The binder covers a largely hydrophobic surface near the C-terminus of an SCP2 domain-containing protein from Candidatus Bathyarchaeota. Helices, a short stretch of strand and the loops between them all contribute to this surface, which presents several leucines, a proline and a tryptophan, with lysines alongside. The binder is a nanobody (VHH) of 119 residues. Every structure and outcome described here is computed, and none rests on a binding measurement.

Target sequence: MAFQERFESGVARFNKKVRESREILEVLEEYDGRSITLKVTDDTVYVFKIGREGLSLEVSPANPLEDMYLETSSQVLRRMLDEKKLNPTDLLLGKIKWRNISLKEVSIVKRLLEA

Starting nanobody sequence: QVQLVESGGGLVQAGGSLRLSCAASGYTDSIIVMGWYRQAPGKERELVAGIVWFGGDTYYADSVKGRFTISRDNAKNTVYLQMNSLKPEDTAVYYCAARLFEDGSIIYWGQGTQVTVSS

Computed backbone of the complex, before any changes:
Amino acid sequence: MAFQERFESGVARFNKKVRESREILEVLEEYDGRSITLKVTDDTVYVFKIGREGLSLEVSPANPLEDMYLETSSQVLRRMLDEKKLNPTDLLLGKIKWRNISLKEVSIVKRLLEA
Amino acid sequence: QVQLVESGGGLVQAGGSLRLSCAASGYTDSIIVMGWYRQAPGKERELVAGIVWFGGDTYYADSVKGRFTISRDNAKNTVYLQMNSLKPEDTAVYYCAARLFEDGSIIYWGQGTQVTVSS
Repeated sequence: MAFQERFESGVARFNKKVRESREILEVLEEYDGRSITLKVTDDTVYVFKIGREGLSLEVSPANPLEDMYLETSSQVLRRMLDEKKLNPTDLLLGKIKWRNISLKEVSIVKRLLEA
Repeated sequence: QVQLVESGGGLVQAGGSLRLSCAASGYTDSIIVMGWYRQAPGKERELVAGIVWFGGDTYYADSVKGRFTISRDNAKNTVYLQMNSLKPEDTAVYYCAARLFEDGSIIYWGQGTQVTVSS
């Protein structure tokens, strides 16, 4: 399955859960107006915008937002999504790069990628 | 800055077991991943096992799957490598390694601990 299709499905599933979870609503209110840019170095750029009602996805935007940022290759990303875990090899060998994301926010990003 | 101290190496007969420990000190709140590498004489250093600090996802090299187990104790900032069914080809200096969130470009190494497996 192409990444765009996986992400569109994940966003849709996440957005259905928003109305059912106080915890998710509180996170969305805290991060309202923020965005997560995922650069897949051998594919394209995906931007997940955070709003009070859920997430929206922009694919290959002309001017990607400069907020929370994650960068990796399609190989690493596919492995992460297919195995639903973060591979220690990818971290130990520096295959995942990030900026403007706090340690507390790592679990939020992990949930979004697993959806 | 983080400092890594290995212990538990030694001489063991083939088929035996050893447990390596790696204690982290310093700015340990930022550790995101720890692992064990090994280097035999004349060979390149290789990643043997790794563990993501949060979530606990693990990795094992094919040569050690089913024999070695990596685990962690978050309260002690310590990672362990349980090595069972040891073989002479497991003989190497074993190095603990870590990366921190704030500077993912730097890998921190321990001093190494010798593991020798006699036939």

Residues are numbered sequentially along each chain, with no antibody numbering scheme. In the starting model, the nanobody's V33, L47, V52 and Y59 gather around the target's P88, T89, L91 and L92, while its I32 and F101 lie against the target's W98. Each round alters the reference, meaning the best design so far, and is compared with it.

The first round makes D57E+R99T, for a predicted loss of affinity. In the reference, D57 of CDR2 rests against the target's K85, and R99 of CDR3 packs on the target's L92 while hydrogen bonding to the backbone of L91 and L92. Glutamate keeps the charge at 57, but threonine lacks the reach of arginine. The variant has no reliable pose, and the two effects cannot be separated.

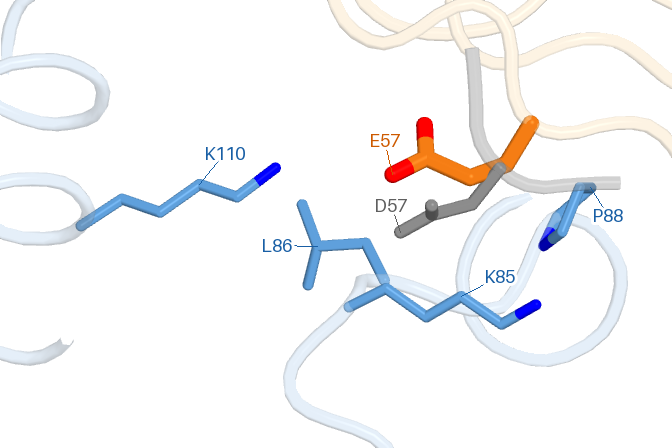
D57E beside target K85, L86, P88 and K110, with the old side chain gray, the new one orange and the target's residues blue. These views use one predicted model apiece and draw its polar contacts as dashes; the discussion ignores those that don't recur across predictions.

Y59S, in CDR2, is expected to enhance affinity. The tyrosine simply packs against the target's P88. Serine keeps that contact and adds hydrogen bonds to both the side chain and the backbone of T89, although the binder's V52 loses touch with target L91. A hydroxyl held close to the main chain seems well placed for this polar spot. The variant becomes the reference.

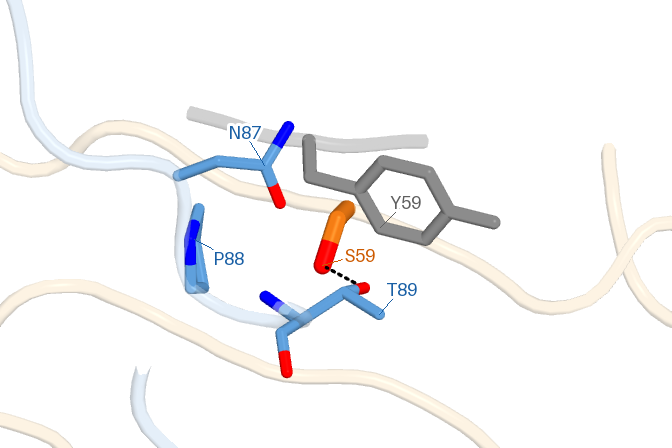
Y59S with target N87, P88 and T89.

With G50N, the modelled interaction gets much weaker. The CDR2 glycine only grazes the target's P88 and L92, and the asparagine variant cannot be placed with confidence. One plausible reading is that an amide is crowded into a nonpolar space with little chance to hydrogen bond.

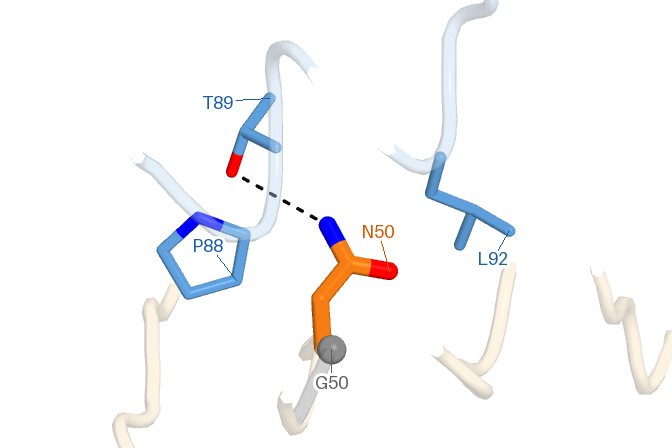
G50N near target P88, T89 and L92.

V33M+V52W brings a large predicted loss. V33 of CDR1 sits against the target's P88, L91 and L92, and V52 of CDR2 against L86 and P88. Both replacements are hydrophobic but larger, and no dependable pose emerges. Crowding around the proline is a likely cause, though either change could be responsible.

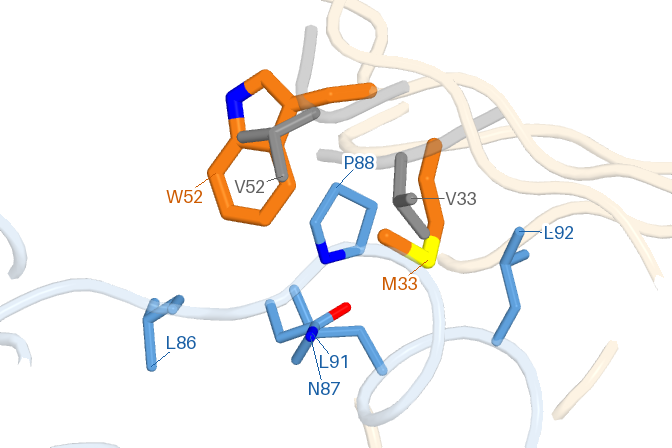
V33M+V52W among target L86, P88, L91 and L92.

At the same positions, V33W+V52L scores far below the reference. The valines' packing on the target's L86, P88, L91 and L92 again gives way to an uncertain pose. Leucine adds just one carbon at 52, whereas tryptophan puts a rigid double ring at 33.

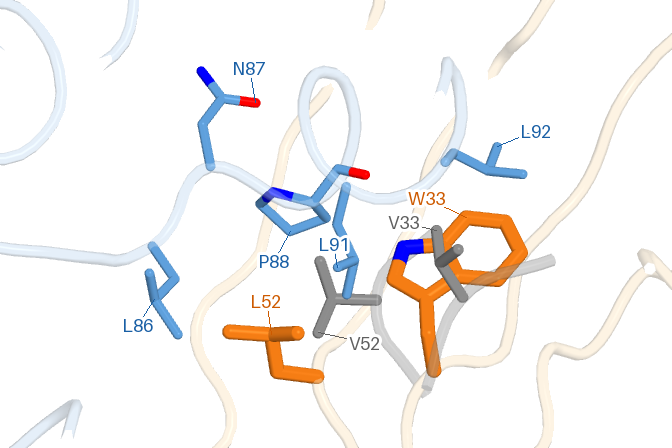
V33W+V52L among target L86, P88, L91 and L92.

V52L alone leaves predicted affinity about level, and is not retained. Leucine touches the target's L86 and P88 just as valine does. Elsewhere, the binder's F54 gains contact with target L103 and its F101 loses contact with target I101. Since leucine is tolerated at 52, the preceding loss points to V33W, suggesting little spare room at 33.

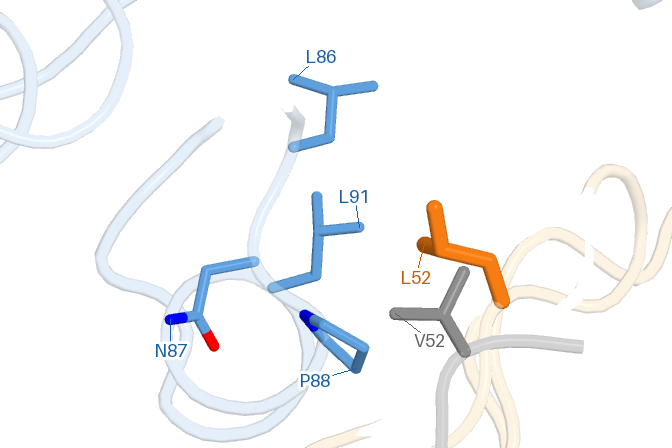
V52L next to target L86, P88 and L91.

I32F+G35L, both in CDR1, is expected to reduce affinity sharply. Phenylalanine adds the target's L91 to the W98 contact made by isoleucine, and leucine packs on L92, which glycine hardly reaches. The binder's D57 also meets target P88. However, V33 comes away from P88, and the framework residue L47 from T89 and L92. The added bulk appears to displace existing packing, though neither change is tested alone.

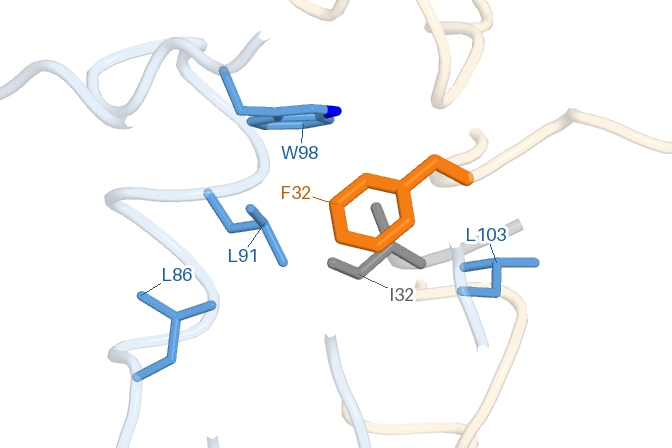
I32F with target L86, L91, W98 and L103.

The next round, R99N, gives a predicted loss. Arginine hydrogen bonds to the backbone of the target's L91 and L92 and packs on L92, whereas asparagine only brushes these residues and W98. The amide can donate hydrogen bonds, but is probably too short to deliver them here.

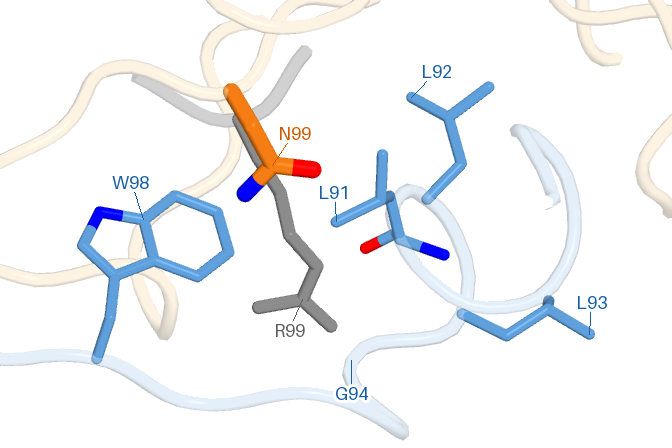
R99N facing target L91, L92, G94 and W98.

F54Y makes no appreciable difference to the modelled interaction. The CDR2 phenylalanine has no consistent partner on the target, and tyrosine packs on L103. This contact may be too peripheral to matter, and the reference stands.

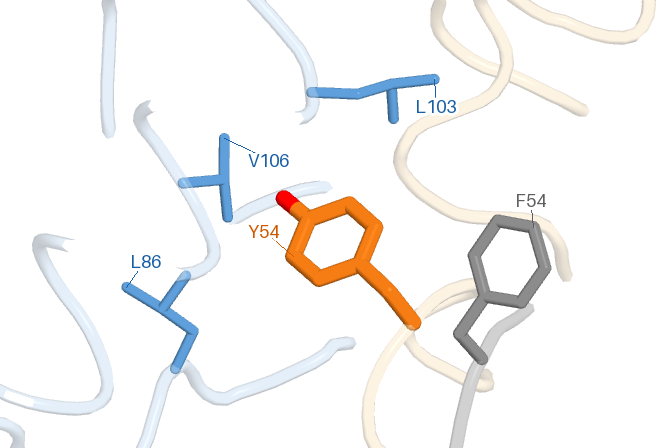
F54Y near target L86, L103 and V106.

For F54Y+S59L, the predicted loss is large. The reference makes no steady contact through F54, but its S59 packs on the target's P88 and hydrogen bonds to T89. The variant has no trustworthy pose. Because F54Y alone is neutral, S59L is the likely cause: leucine cannot make those bonds and brings a branched, nonpolar group to a polar spot.

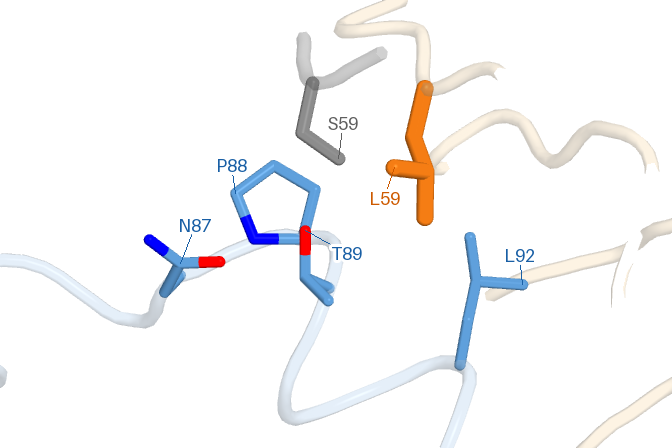
S59L beside target N87, P88, T89 and L92.

G50M scores below the reference. Methionine packs on the target's P88 and L92, which glycine scarcely touches, and the binder's Y37, V52 and I107 gain contacts with L91 or L92. In exchange, the binder's L47 loses target L92 and L93, and S59 loses its bond to the T89 backbone. Even a hydrophobic side chain at 50 seems to disturb its neighbours more than it helps.

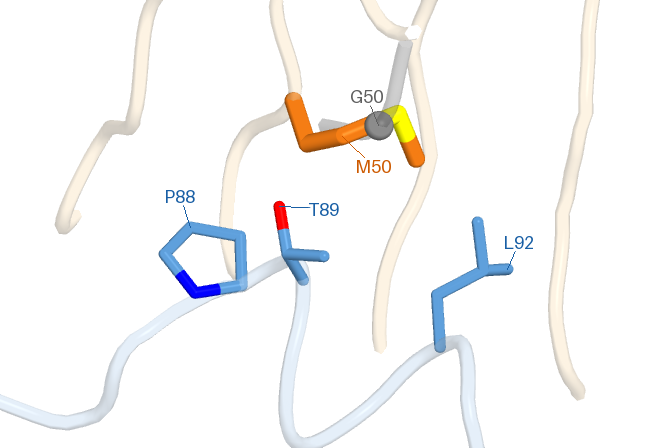
G50M against target P88, T89 and L92.

G50L+F101G is expected to reduce affinity. Leucine fills the space by the target's P88, T89 and L92, but the binder's L47 loses T89 and L93, and S59 again loses its backbone bond to T89. In CDR3, F101 packs on the target's I101, S102, L103 and V106 and bonds through its backbone to W98. Glycine exchanges all this for main-chain hydrogen bonds with target N100 and I101. New contacts from the binder's W53 and F54 to target L103, and from R99 to W98, apparently do not compensate, and either change may contribute to the loss.

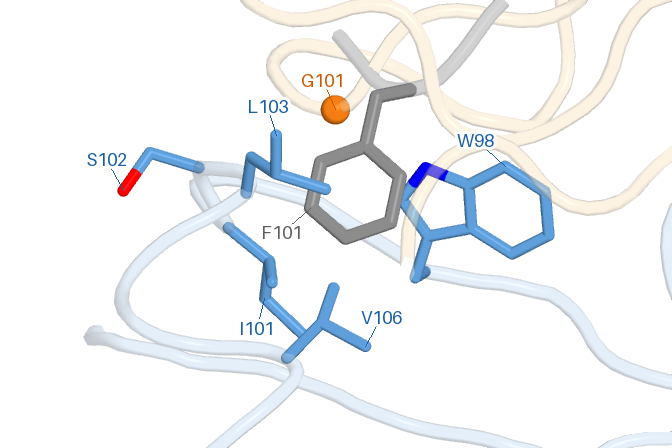
F101G with target W98, I101, S102, L103 and V106.

With D57N+A97V, predicted affinity is essentially unchanged. Asparagine keeps the aspartate's contact with the target's K85, adds P88 and hydrogen bonds to the L86 backbone. Valine at 97, in CDR3, packs on target L92, which alanine barely reaches. Meanwhile the binder's R99 shifts from L92 toward W98 and the backbone of I96. The gains and losses may cancel, and neither change is kept.

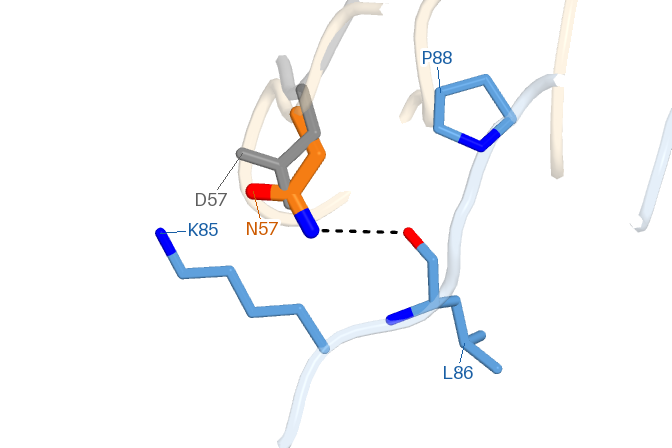
D57N beside target K85, L86 and P88.

Under R99Y, the modelled interaction weakens. Tyrosine packs on the target's L91, L92 and W98 but makes none of arginine's hydrogen bonds to the backbone. Together with R99N, this suggests that the position needs both reach and well-placed hydrogen-bond donors, for which ring packing is no substitute.

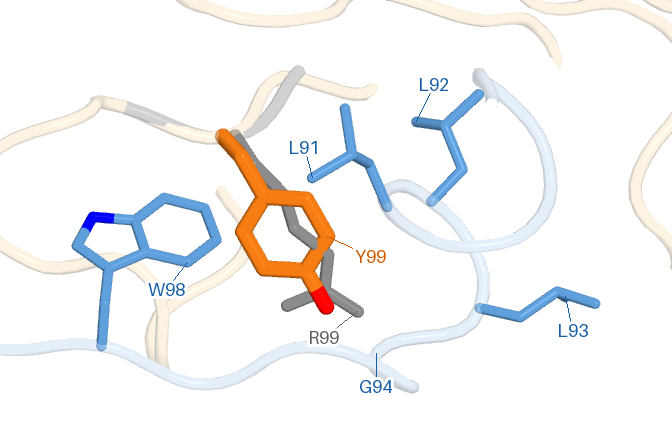
R99Y facing target L91, L92, G94 and W98.

F54V+L100I scores about the same as the reference, which stays in place. Valine touches the target's L103, where phenylalanine has no steady contact. In CDR3, L100 only grazes the target's W98, while isoleucine bonds to it through the backbone; the binder's R99 and G104 also engage W98. The contacts do not explain why these additions bring no benefit.

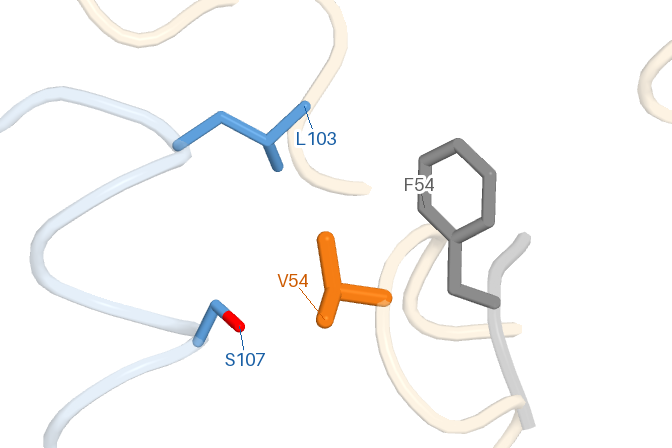
F54V near target L103 and S107.

G50E+R99K produces a large predicted loss. Glutamate puts a charge where glycine lies close to the target's nonpolar P88 and L92. Lysine preserves the charge at 99 but lacks the guanidinium group with which arginine can bridge the L91 and L92 backbone. No convincing pose results, and although both changes are plausible liabilities, their shares are unknown.

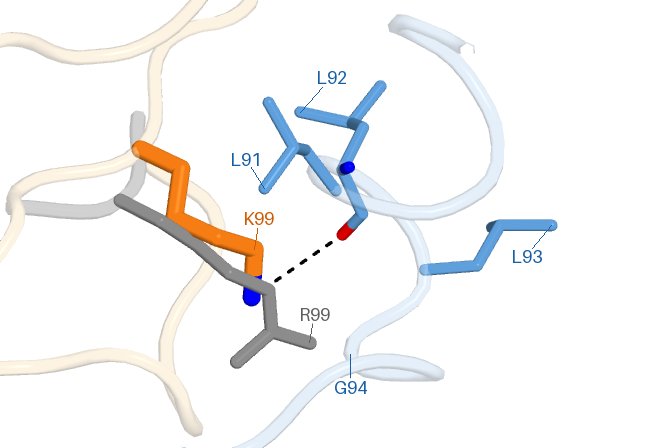
R99K with target L91, L92, L93 and G94.

I51F, in CDR2, is predicted to be neutral. Isoleucine and phenylalanine alike make only glancing contact with the target's P88, so the side chain probably has little part in the interface. The change is not carried forward.

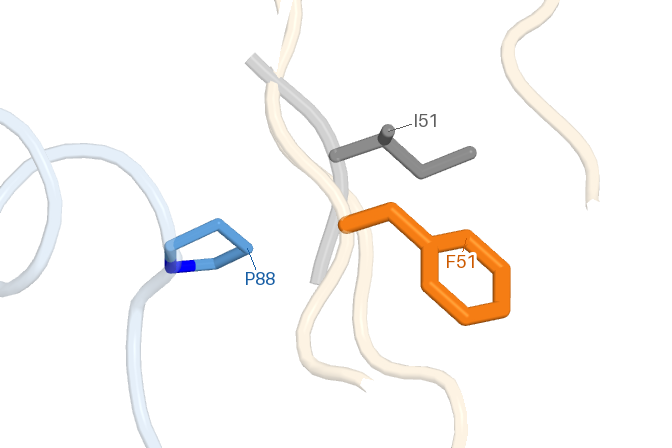
I51F near target P88.

F101I+G104S, both in CDR3, is expected to enhance affinity greatly. The binder's new isoleucine keeps the backbone hydrogen bond to the target's W98 and the packing on target I101, S102 and L103, giving up V106 but now packing on W98 too. Where glycine hardly touches W98, serine packs on it and on K97, and hydrogen bonds to the W98 backbone. The binder's F54 also reaches target L103. The pair seems to fit CDR3 more closely to the target's strand, though neither change can be credited alone. This variant becomes the reference.

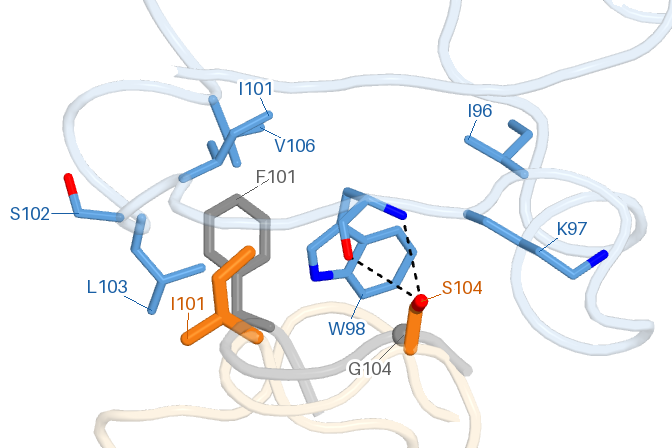
F101I+G104S along target K97, W98, I101, S102 and L103.

I32L+V52L yields a predicted gain and takes over as the reference. Isoleucine at 32 packs on the target's W98, whereas leucine, branching farther from the backbone, also reaches L91, L103 and V106. Leucine at 52 keeps target L86 and trades P88 for K110. Nearby, the binder's T58 forms a backbone hydrogen bond to K85 as D57 leaves that residue, and S59 moves off P88 to bond with N87 and pack on T89. V52L is neutral in an earlier background, which hints that I32L matters more, but the two may act together.

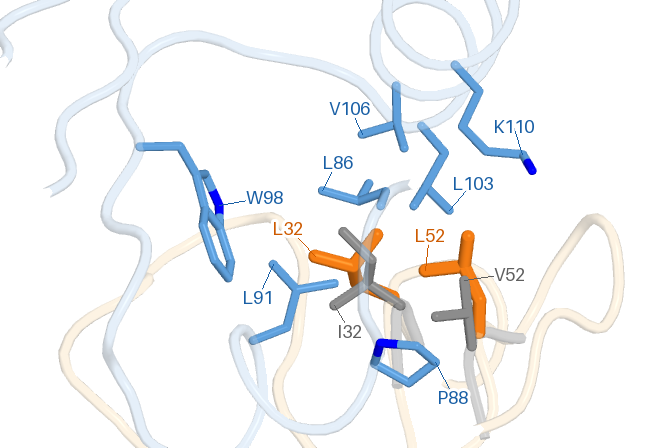
I32L+V52L among target L86, L91, W98, L103, V106 and K110.

This last reference is the best design overall. It carries I32L+V52L+Y59S+F101I+G104S, has a confidently modelled interface and scores far above the starting nanobody.

Final nanobody sequence: QVQLVESGGGLVQAGGSLRLSCAASGYTDSILVMGWYRQAPGKERELVAGILWFGGDTSYADSVKGRFTISRDNAKNTVYLQMNSLKPEDTAVYYCAARLIEDSSIIYWGQGTQVTVSS

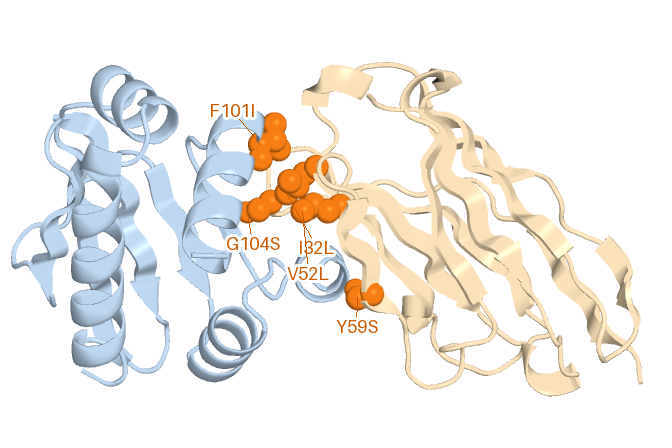
The whole final complex, with the target pale blue, the binder pale orange and the side chains that differ from the start as orange spheres.

Against this target, the predictions favor medium-sized aliphatic side chains on the hydrophobic surface. The binder's V33 and L47 cover the helix running from target P88 to L93, L32 spans target L91, W98, L103 and V106, and the binder's I101 lies beside the same tryptophan. Position 52 accepts valine or leucine.

They also favor hydrogen-bond donors whose length suits the target's exposed backbone: serine at binder position 59 for T89, arginine at 99 for L91 and L92, and serine at 104, in combination with isoleucine at 101, for W98. In the final model, the binder's Y37 adds a bond to the L92 backbone and its D57 forms a salt bridge with target K110. Positions 51 and 54 appear tolerant, with no predicted benefit from the changes tried.

The models argue against enlarging V33, introducing phenylalanine at 32 together with leucine at 35, putting leucine at 59, or replacing R99. Position 50 appears best left as glycine, since every variant with a side chain there scores lower. Extra bulk near the target's P88 and L92 can create contacts while displacing established ones, so the predictions favor designs that preserve the packing and hydrogen bonds already there.